Client: The target is a peptidyl-prolyl cis-trans isomerase from Cystobacterineae, and the site is a patch of strands and loops.

Target sequence: MTFMERARAGEELFATFNTTEGRIVVRLFPQEAPKTVENFVGLATGEKPWTHPVTFEAMNGRPLYDGTLLFRCIKDFMVQGGDPTSRGNGGPGFRFEDEFQGGRSFDKKGVLAMGNTGPNTNGSQFFITAAPTPHLNNRHTIFGEVVEGQDVVDRIANELPKDSNDRPRRDVRIQTLTISTARP

Starting nanobody: QVQLVESGGGLVQPGGSLRLSCVASGFTSSEISKINMGWFRQAPGKEREGLSLIFADDGGGTSYSDSVKGRFTISRDNAKNTVYLQMNSLKPEDTAVYYCVAQLPGSKTIKRYWGQGTQVTVSS

Backbone model:
Amino acid sequence: MTFMERARAGEELFATFNTTEGRIVVRLFPQEAPKTVENFVGLATGEKPWTHPVTFEAMNGRPLYDGTLLFRCIKDFMVQGGDPTSRGNGGPGFRFEDEFQGGRSFDKKGVLAMGNTGPNTNGSQFFITAAPTPHLNNRHTIFGEVVEGQDVVDRIANELPKDSNDRPRRDVRIQTLTISTARP
Amino acid sequence: QVQLVESGGGLVQPGGSLRLSCVASGFTSSEISKINMGWFRQAPGKEREGLSLIFADDGGGTSYSDSVKGRFTISRDNAKNTVYLQMNSLKPEDTAVYYCVAQLPGSKTIKRYWGQGTQVTVSS
Repeated sequence: MTFMERARAGEELFATFNTTEGRIVVRLFPQEAPKTVENFVGLATGEKPWTHPVTFEAMNGRPLYDGTLLFRCIKDFMVQGGDPTSRGNGGPGFRFEDEFQGGRSFDKKGVLAMGNTGPNTNGSQFFITAAPTPHLNNRHTIFGEVVEGQDVVDRIANELPKDSNDRPRRDVRIQTLTISTARP
Repeated sequence: QVQLVESGGGLVQPGGSLRLSCVASGFTSSEISKINMGWFRQAPGKEREGLSLIFADDGGGTSYSDSVKGRFTISRDNAKNTVYLQMNSLKPEDTAVYYCVAQLPGSKTIKRYWGQGTQVTVSS
């Protein structure tokens, strides 16, 4: 089975962010946010096709997240990535609806959620919280939680130097993003 | 059979304008609602470059390359299955063959269909 098929079937899945600042492991919620998890794993593995936002090329079999930056990281808030341009204005060439039926909230740090520009504008961008952010409840789809490497998330958000646009002055790169059926 | 037919190319003076059209045919009704359409060009001795796309899934959202942003405008008429490229403030470096592209997202691949191209020449 492909990882997209496993997500559609509601199987427990894990995402490992191998970053230049350390390893982050997230448990995904395919039963609570099925469309979101299917999209995320499909983009991460290259199973889902996407359109490059700069070149307009068809990206078939091409992992989206590998080599991208955590381009916006804010103290006491979150770290954000998943833009193939790493500038905050890119996406995969499509959008899809929010999924709030899982009943989770931003009541703790370590929440993996979709970035957006308003209702039903999910693409590829995501963030991982470094603090409770309840003002985001029912505005961003929650689709995972950190199970390892919260200290990495916290350091990136709270300690690394940033410019005036909250971009880390030294790039924080997702070297690889891998999906697994077992906690690594 | 899928066909993309471009029209509207020709010779124009620097600073002038042209409007390209591309009519798409041969797609099913369900495919039509999913097609992203756009324009690429190829200048002599250069690689083909993407200029603009208009997306089906993004509520008709548009993207432009930096080389044409602010000068070119893409639009589509879904009732006619037609995409347009309004080209203003044309420069000699815009001289190229302009190709219409249709991108049909599938579950595993995006299929691309190309027109035959229309020549645009910007010269005094």

How do they meet?

Consultant: The structures here are modeled, so read every effect on binding as a prediction. Numbering is sequential along each chain, not an antibody scheme.

The nanobody's F40, L53 and S63 surround target F56. In CDR2, F55 rests on target G93 and D58 forms a salt bridge with target R95. In CDR3, Q103 hydrogen-bonds to target T51 and the F56 backbone, I110 lies against target P49, W50 and A58, and R112 pairs with target E57.

Client: Step 1 mutates the nanobody with L53→V, S107→W and R112→K. What happens?

Consultant: Predicted binding is far weaker, with no reliable pose. Valine shortens the side chain touching target F56, lysine alters the partner of target E57, and tryptophan adds bulk at CDR3's margin. Their effects can't be separated.

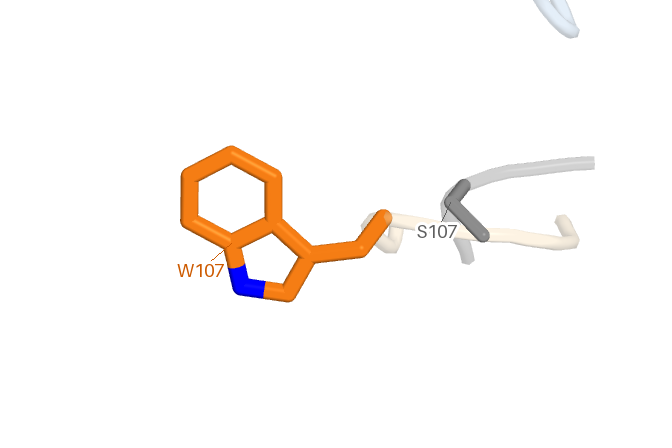
S107→W, with the old side chain gray and the new orange; target residues, blue in close-ups, are too distant to appear here. Each close-up shows one of several predicted models, with close polar atoms joined by dashes; some don't hold up in repeat predictions, and the text doesn't count them.

Client: Step 2 pairs L53→V with F55→L.

Consultant: It comes out far behind the start in the prediction. Both CDR2 side chains shrink, possibly loosening the fit against target F56 and G93, but no dependable complex emerges to check.

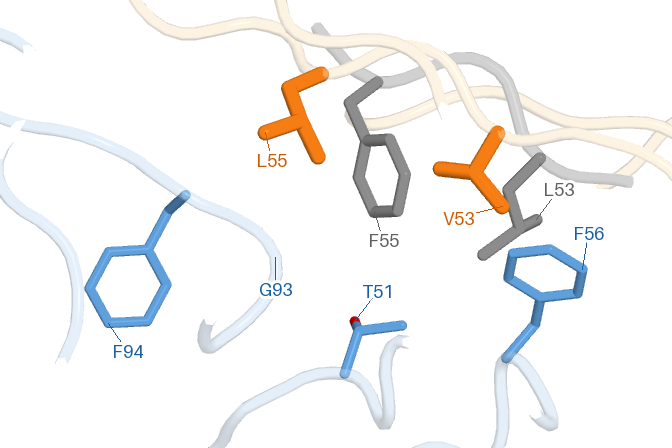
F55→L and L53→V near target T51, F56, G93 and F94.

Client: What about step 3, Q103→K and P105→Y?

Consultant: Predicted affinity falls sharply, and placement is uncertain. Binder P105 has no stable contact to lose, whereas lysine probably can't reproduce the Q103 amide's hydrogen bonds to target T51 and F56.

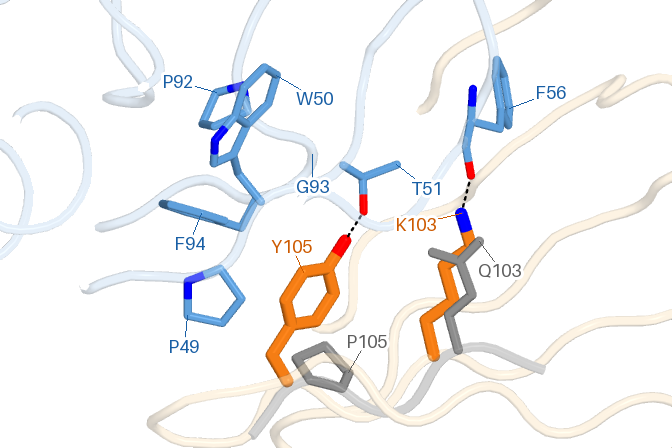
P105→Y and Q103→K near target T51, F56, P92 and F94.

Client: Step 4 tries S107→D, T109→L and I110→W.

Consultant: These are predicted to diminish binding greatly. Binder T109 originally touches target N60, and I110 fits against target P49, W50 and A58. Tryptophan may be too large there, though no trustworthy pose shows it.

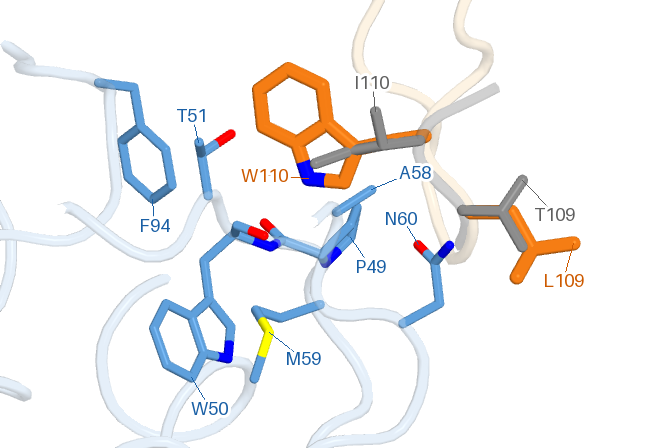
I110→W and T109→L near target P49, W50, A58 and N60.

Client: And step 5, with L53→P, F55→S, I110→T and R112→Q?

Consultant: Predicted binding is much weaker, without a settled pose. Three hydrophobic contact residues become smaller or more polar, plausibly eroding packing on target F56, G93 and W50. Proline may also distort CDR2's backbone.

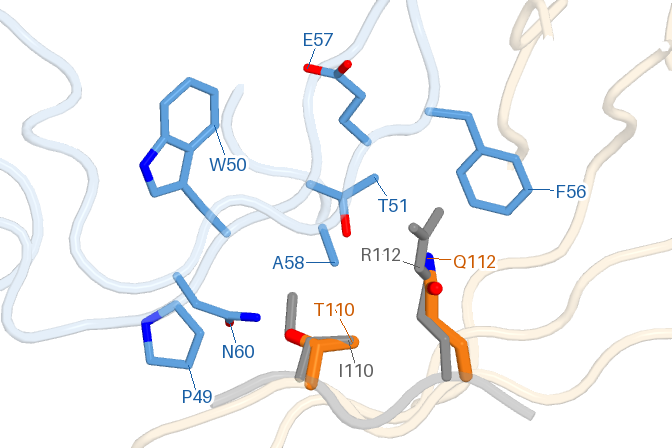
I110→T and R112→Q near target P49, W50, E57 and A58.

Client: Step 6 combines N36→S, Q103→L, K111→D and R112→N.

Consultant: The prediction puts it far behind and finds no convincing placement. Binder N36 and K111 make little contact, but leucine can't supply Q103's side-chain hydrogen bonds, and asparagine lacks the charge that pairs with target E57.

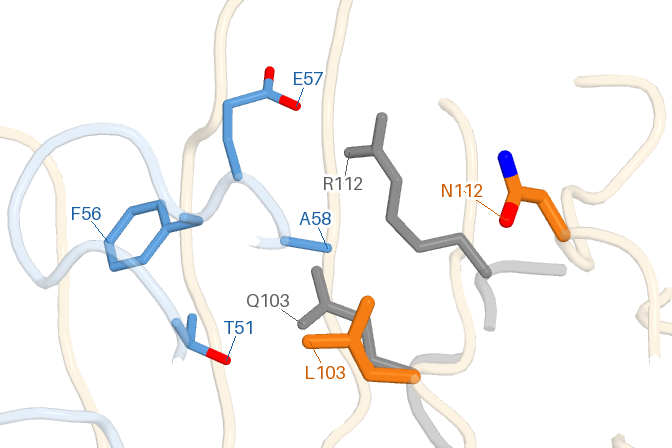
R112→N and Q103→L, overlaid on the earlier design's pose, near target T51, F56, E57 and A58.

Client: How does step 7 fare, with N36→D, F55→Y, D57→K and I110→N?

Consultant: Predicted affinity falls steeply. The new contacts are unresolved, but polar asparagine seems a poor replacement for isoleucine against the nonpolar target residues P49, W50 and A58.

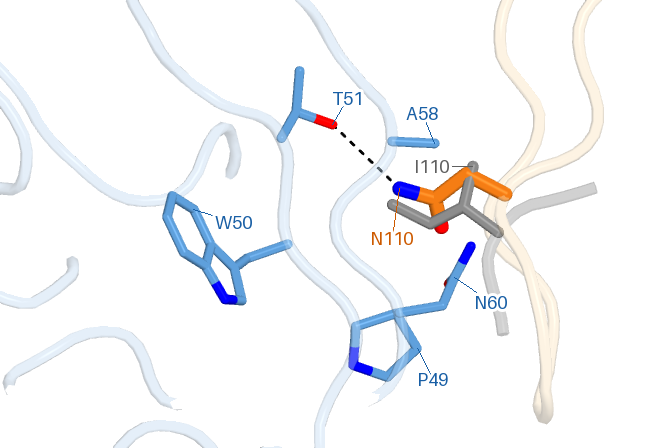
I110→N near target P49, W50, A58 and N60.

Client: Step 8 is D58→R, T109→N and R112→K.

Consultant: Predicted binding is weaker, so the start remains the incumbent. Binder N109 still touches target N60, and K112 target A58, but the salt bridges to target R95 and E57 disappear. Placing arginine near the positive target R95 may also be unfavorable.

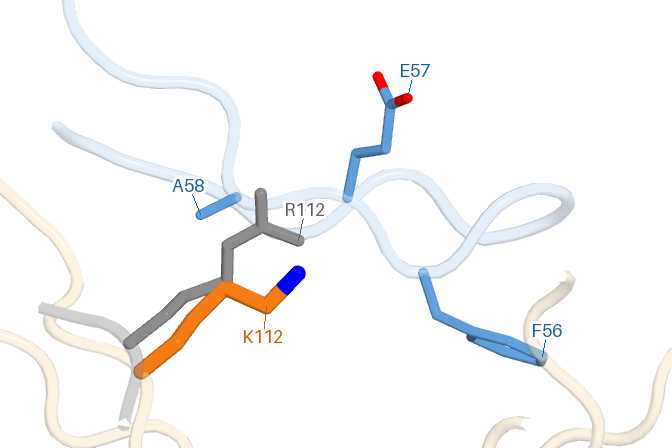
R112→K near target F56, E57 and A58.

Client: What of step 9, P105→Y and G106→L?

Consultant: The pair is predicted to boost binding and gives a new incumbent. Where proline has no lasting contact, Y105 lies against target F94 and hydrogen-bonds to target T51 and the backbones of T51 and P92. Binder L106, like glycine, only grazes target P49, while T109 switches from packing to hydrogen bonding with target N60. The ring probably drives the gain, which points to Q103→K as step 3's problem.

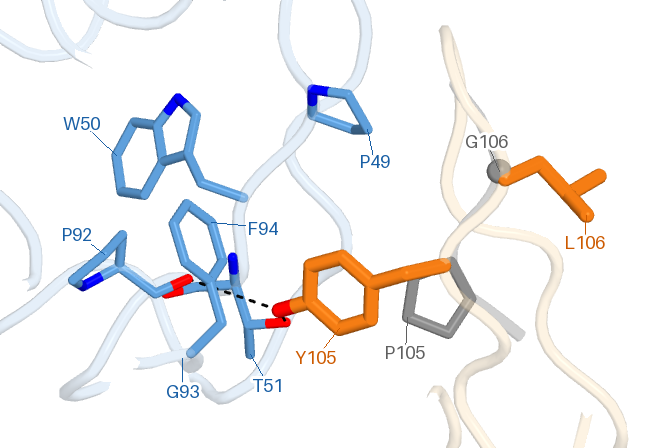
P105→Y and G106→L near target P49, T51, P92 and F94.

Client: Step 10 applies F55→I, Q103→L, Y105→P and R112→Q to that design.

Consultant: It lands far behind in the prediction, with no credible pose. Both side chains that hydrogen-bond to target T51 are replaced, including the ring against target F94, which could explain the loss.

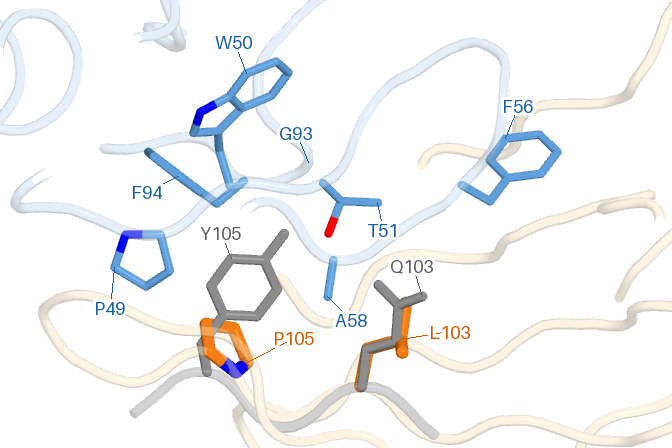
Y105→P and Q103→L, overlaid on the earlier design's pose, near target T51, F56 and F94.

Client: Step 11 uses D58→E, Q103→L and Y105→V.

Consultant: Predicted binding is far weaker. Binder L103 touches target T51 without glutamine's hydrogen bonds, V105 and E58 hold no steady contact, and R112 leaves target A58. A new hydrogen bond from binder D57 to the target R95 backbone apparently can't compensate.

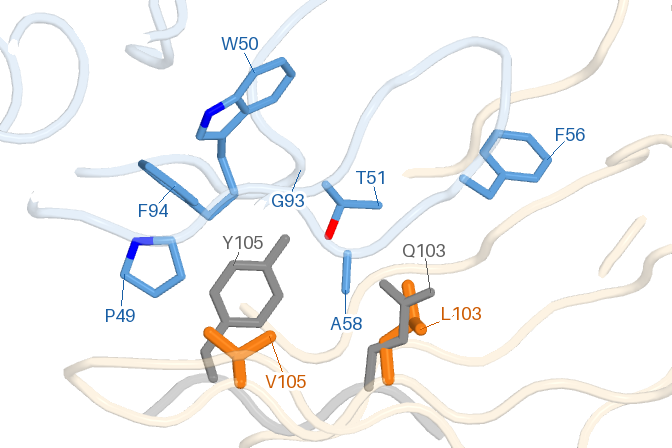
Y105→V and Q103→L near target T51, F56 and F94.

Client: And step 12, D58→A, S107→G, K108→F and R112→W?

Consultant: Predicted affinity falls a long way, leaving the pose undetermined. The first three positions only skim the target in the incumbent. Tryptophan might crowd target E57 and A58, or glycine might loosen CDR3.

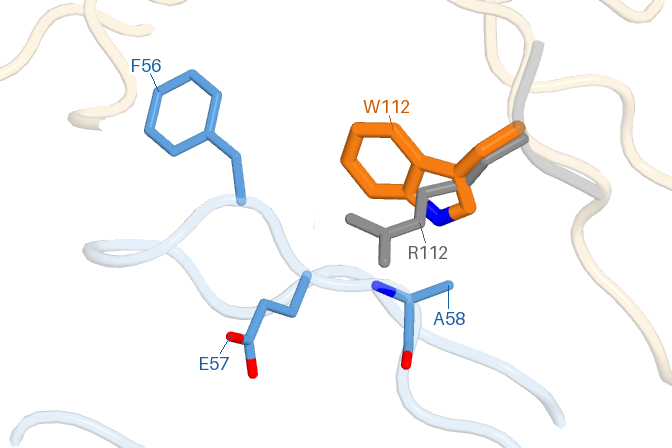
R112→W near target F56, E57 and A58.

Client: Step 13 brings F55→L, G61→T, S107→D and R112→Q.

Consultant: This comes out ahead in the prediction, and all four mutations carry forward. Binder L55 keeps the contact with target G93, while T61 and D107 merely brush target R95 and P49, respectively. Q112 stays against target A58 but gives up the E57 salt bridge. These contacts don't explain the gain. They do suggest that the bridge is dispensable, and that L53→V is the likelier liability in step 2.

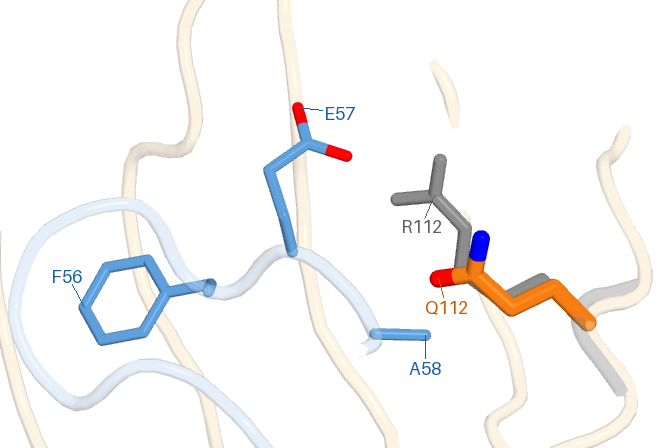
R112→Q near target F56, E57 and A58.

Client: What does step 14 do, with I35→T, D58→P and Y105→F?

Consultant: Predicted affinity rises, making this the incumbent. Binder F105 loses tyrosine's hydrogen bonds but sits against target P49 as well as F94, so the ring seems to matter more than the hydroxyl. Positions 35 and 58 have no persistent contact before or after, though they could contribute through loop shape.

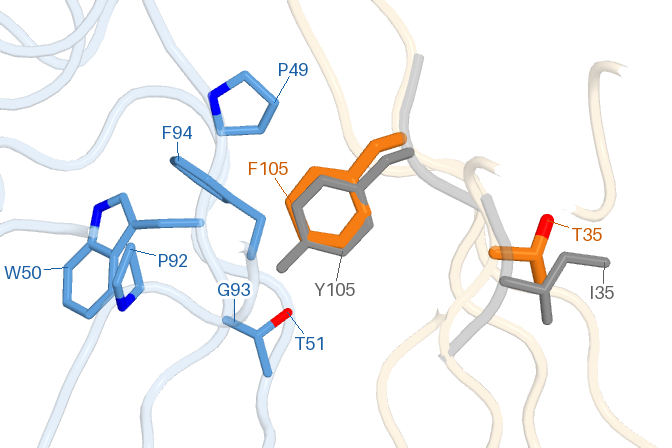
Y105→F and I35→T, shown with target P49, T51, P92 and F94.

Client: Step 15 tries D57→E, T61→W, Q103→W and D107→I.

Consultant: The set is predicted to diminish binding severely, and no clear pose results. In the incumbent, D57 forms a salt bridge with target R95, which longer glutamate may disturb. Tryptophan at 103 also puts a bulky ring where an amide bonds to target T51 and F56.

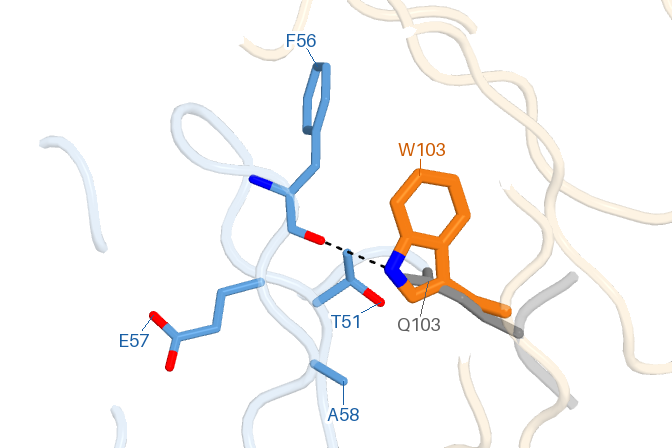
Q103→W near target T51, F56, E57 and A58.

Client: Step 16 is F105→P and D107→S.

Consultant: Predicted binding is much weaker, so the incumbent stays. Proline loses the ring's contacts with target P49 and F94, while either residue at 107 scarcely reaches target E47 and P49. Losing the ring is the likelier cause.

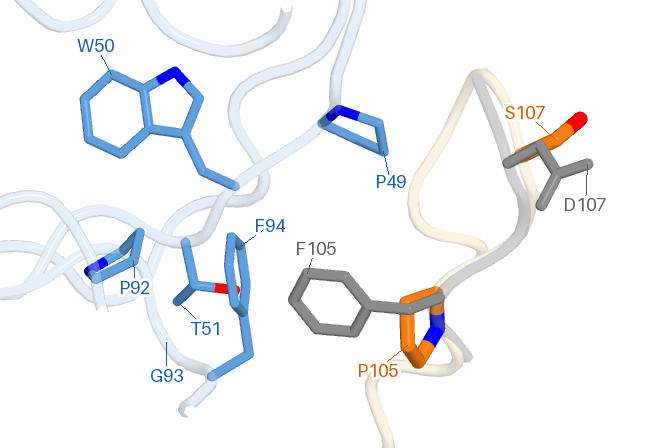
F105→P and D107→S, shown with target P49, T51 and F94.

Client: Which design is best overall?

Consultant: Step 14's, with far stronger predicted binding than the start and a confidently modeled interface. It carries I35→T, F55→L, D58→P, G61→T, P105→F, G106→L, S107→D and R112→Q.

Final sequence: QVQLVESGGGLVQPGGSLRLSCVASGFTSSEISKTNMGWFRQAPGKEREGLSLILADPGGTTSYSDSVKGRFTISRDNAKNTVYLQMNSLKPEDTAVYYCVAQLFLDKTIKQYWGQGTQVTVSS

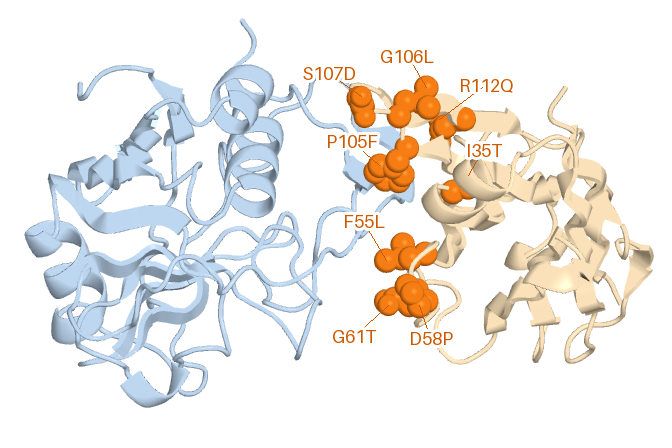
The final complex, with the target pale blue, the binder pale orange and side chains differing from the start as orange spheres.

Client: So what does this target want from a binder?

Consultant: In CDR3, the predictions favor an aromatic ring at 105 against target P49 and F94, glutamine at 103 bonding to target T51 and the F56 backbone, and isoleucine at 110 on target P49, W50 and A58. They also favor keeping binder F40, L53 and S63 around target F56.

In the final model, binder N36 and L55 meet target G93, D57 pairs with target R95, and T109 bonds to target N60. Neutral glutamine suffices at 112.

The predictions argue against proline or valine at 105, replacing Q103 or I110, and shrinking L53. Every step combines mutations, so each single-position preference remains an inference.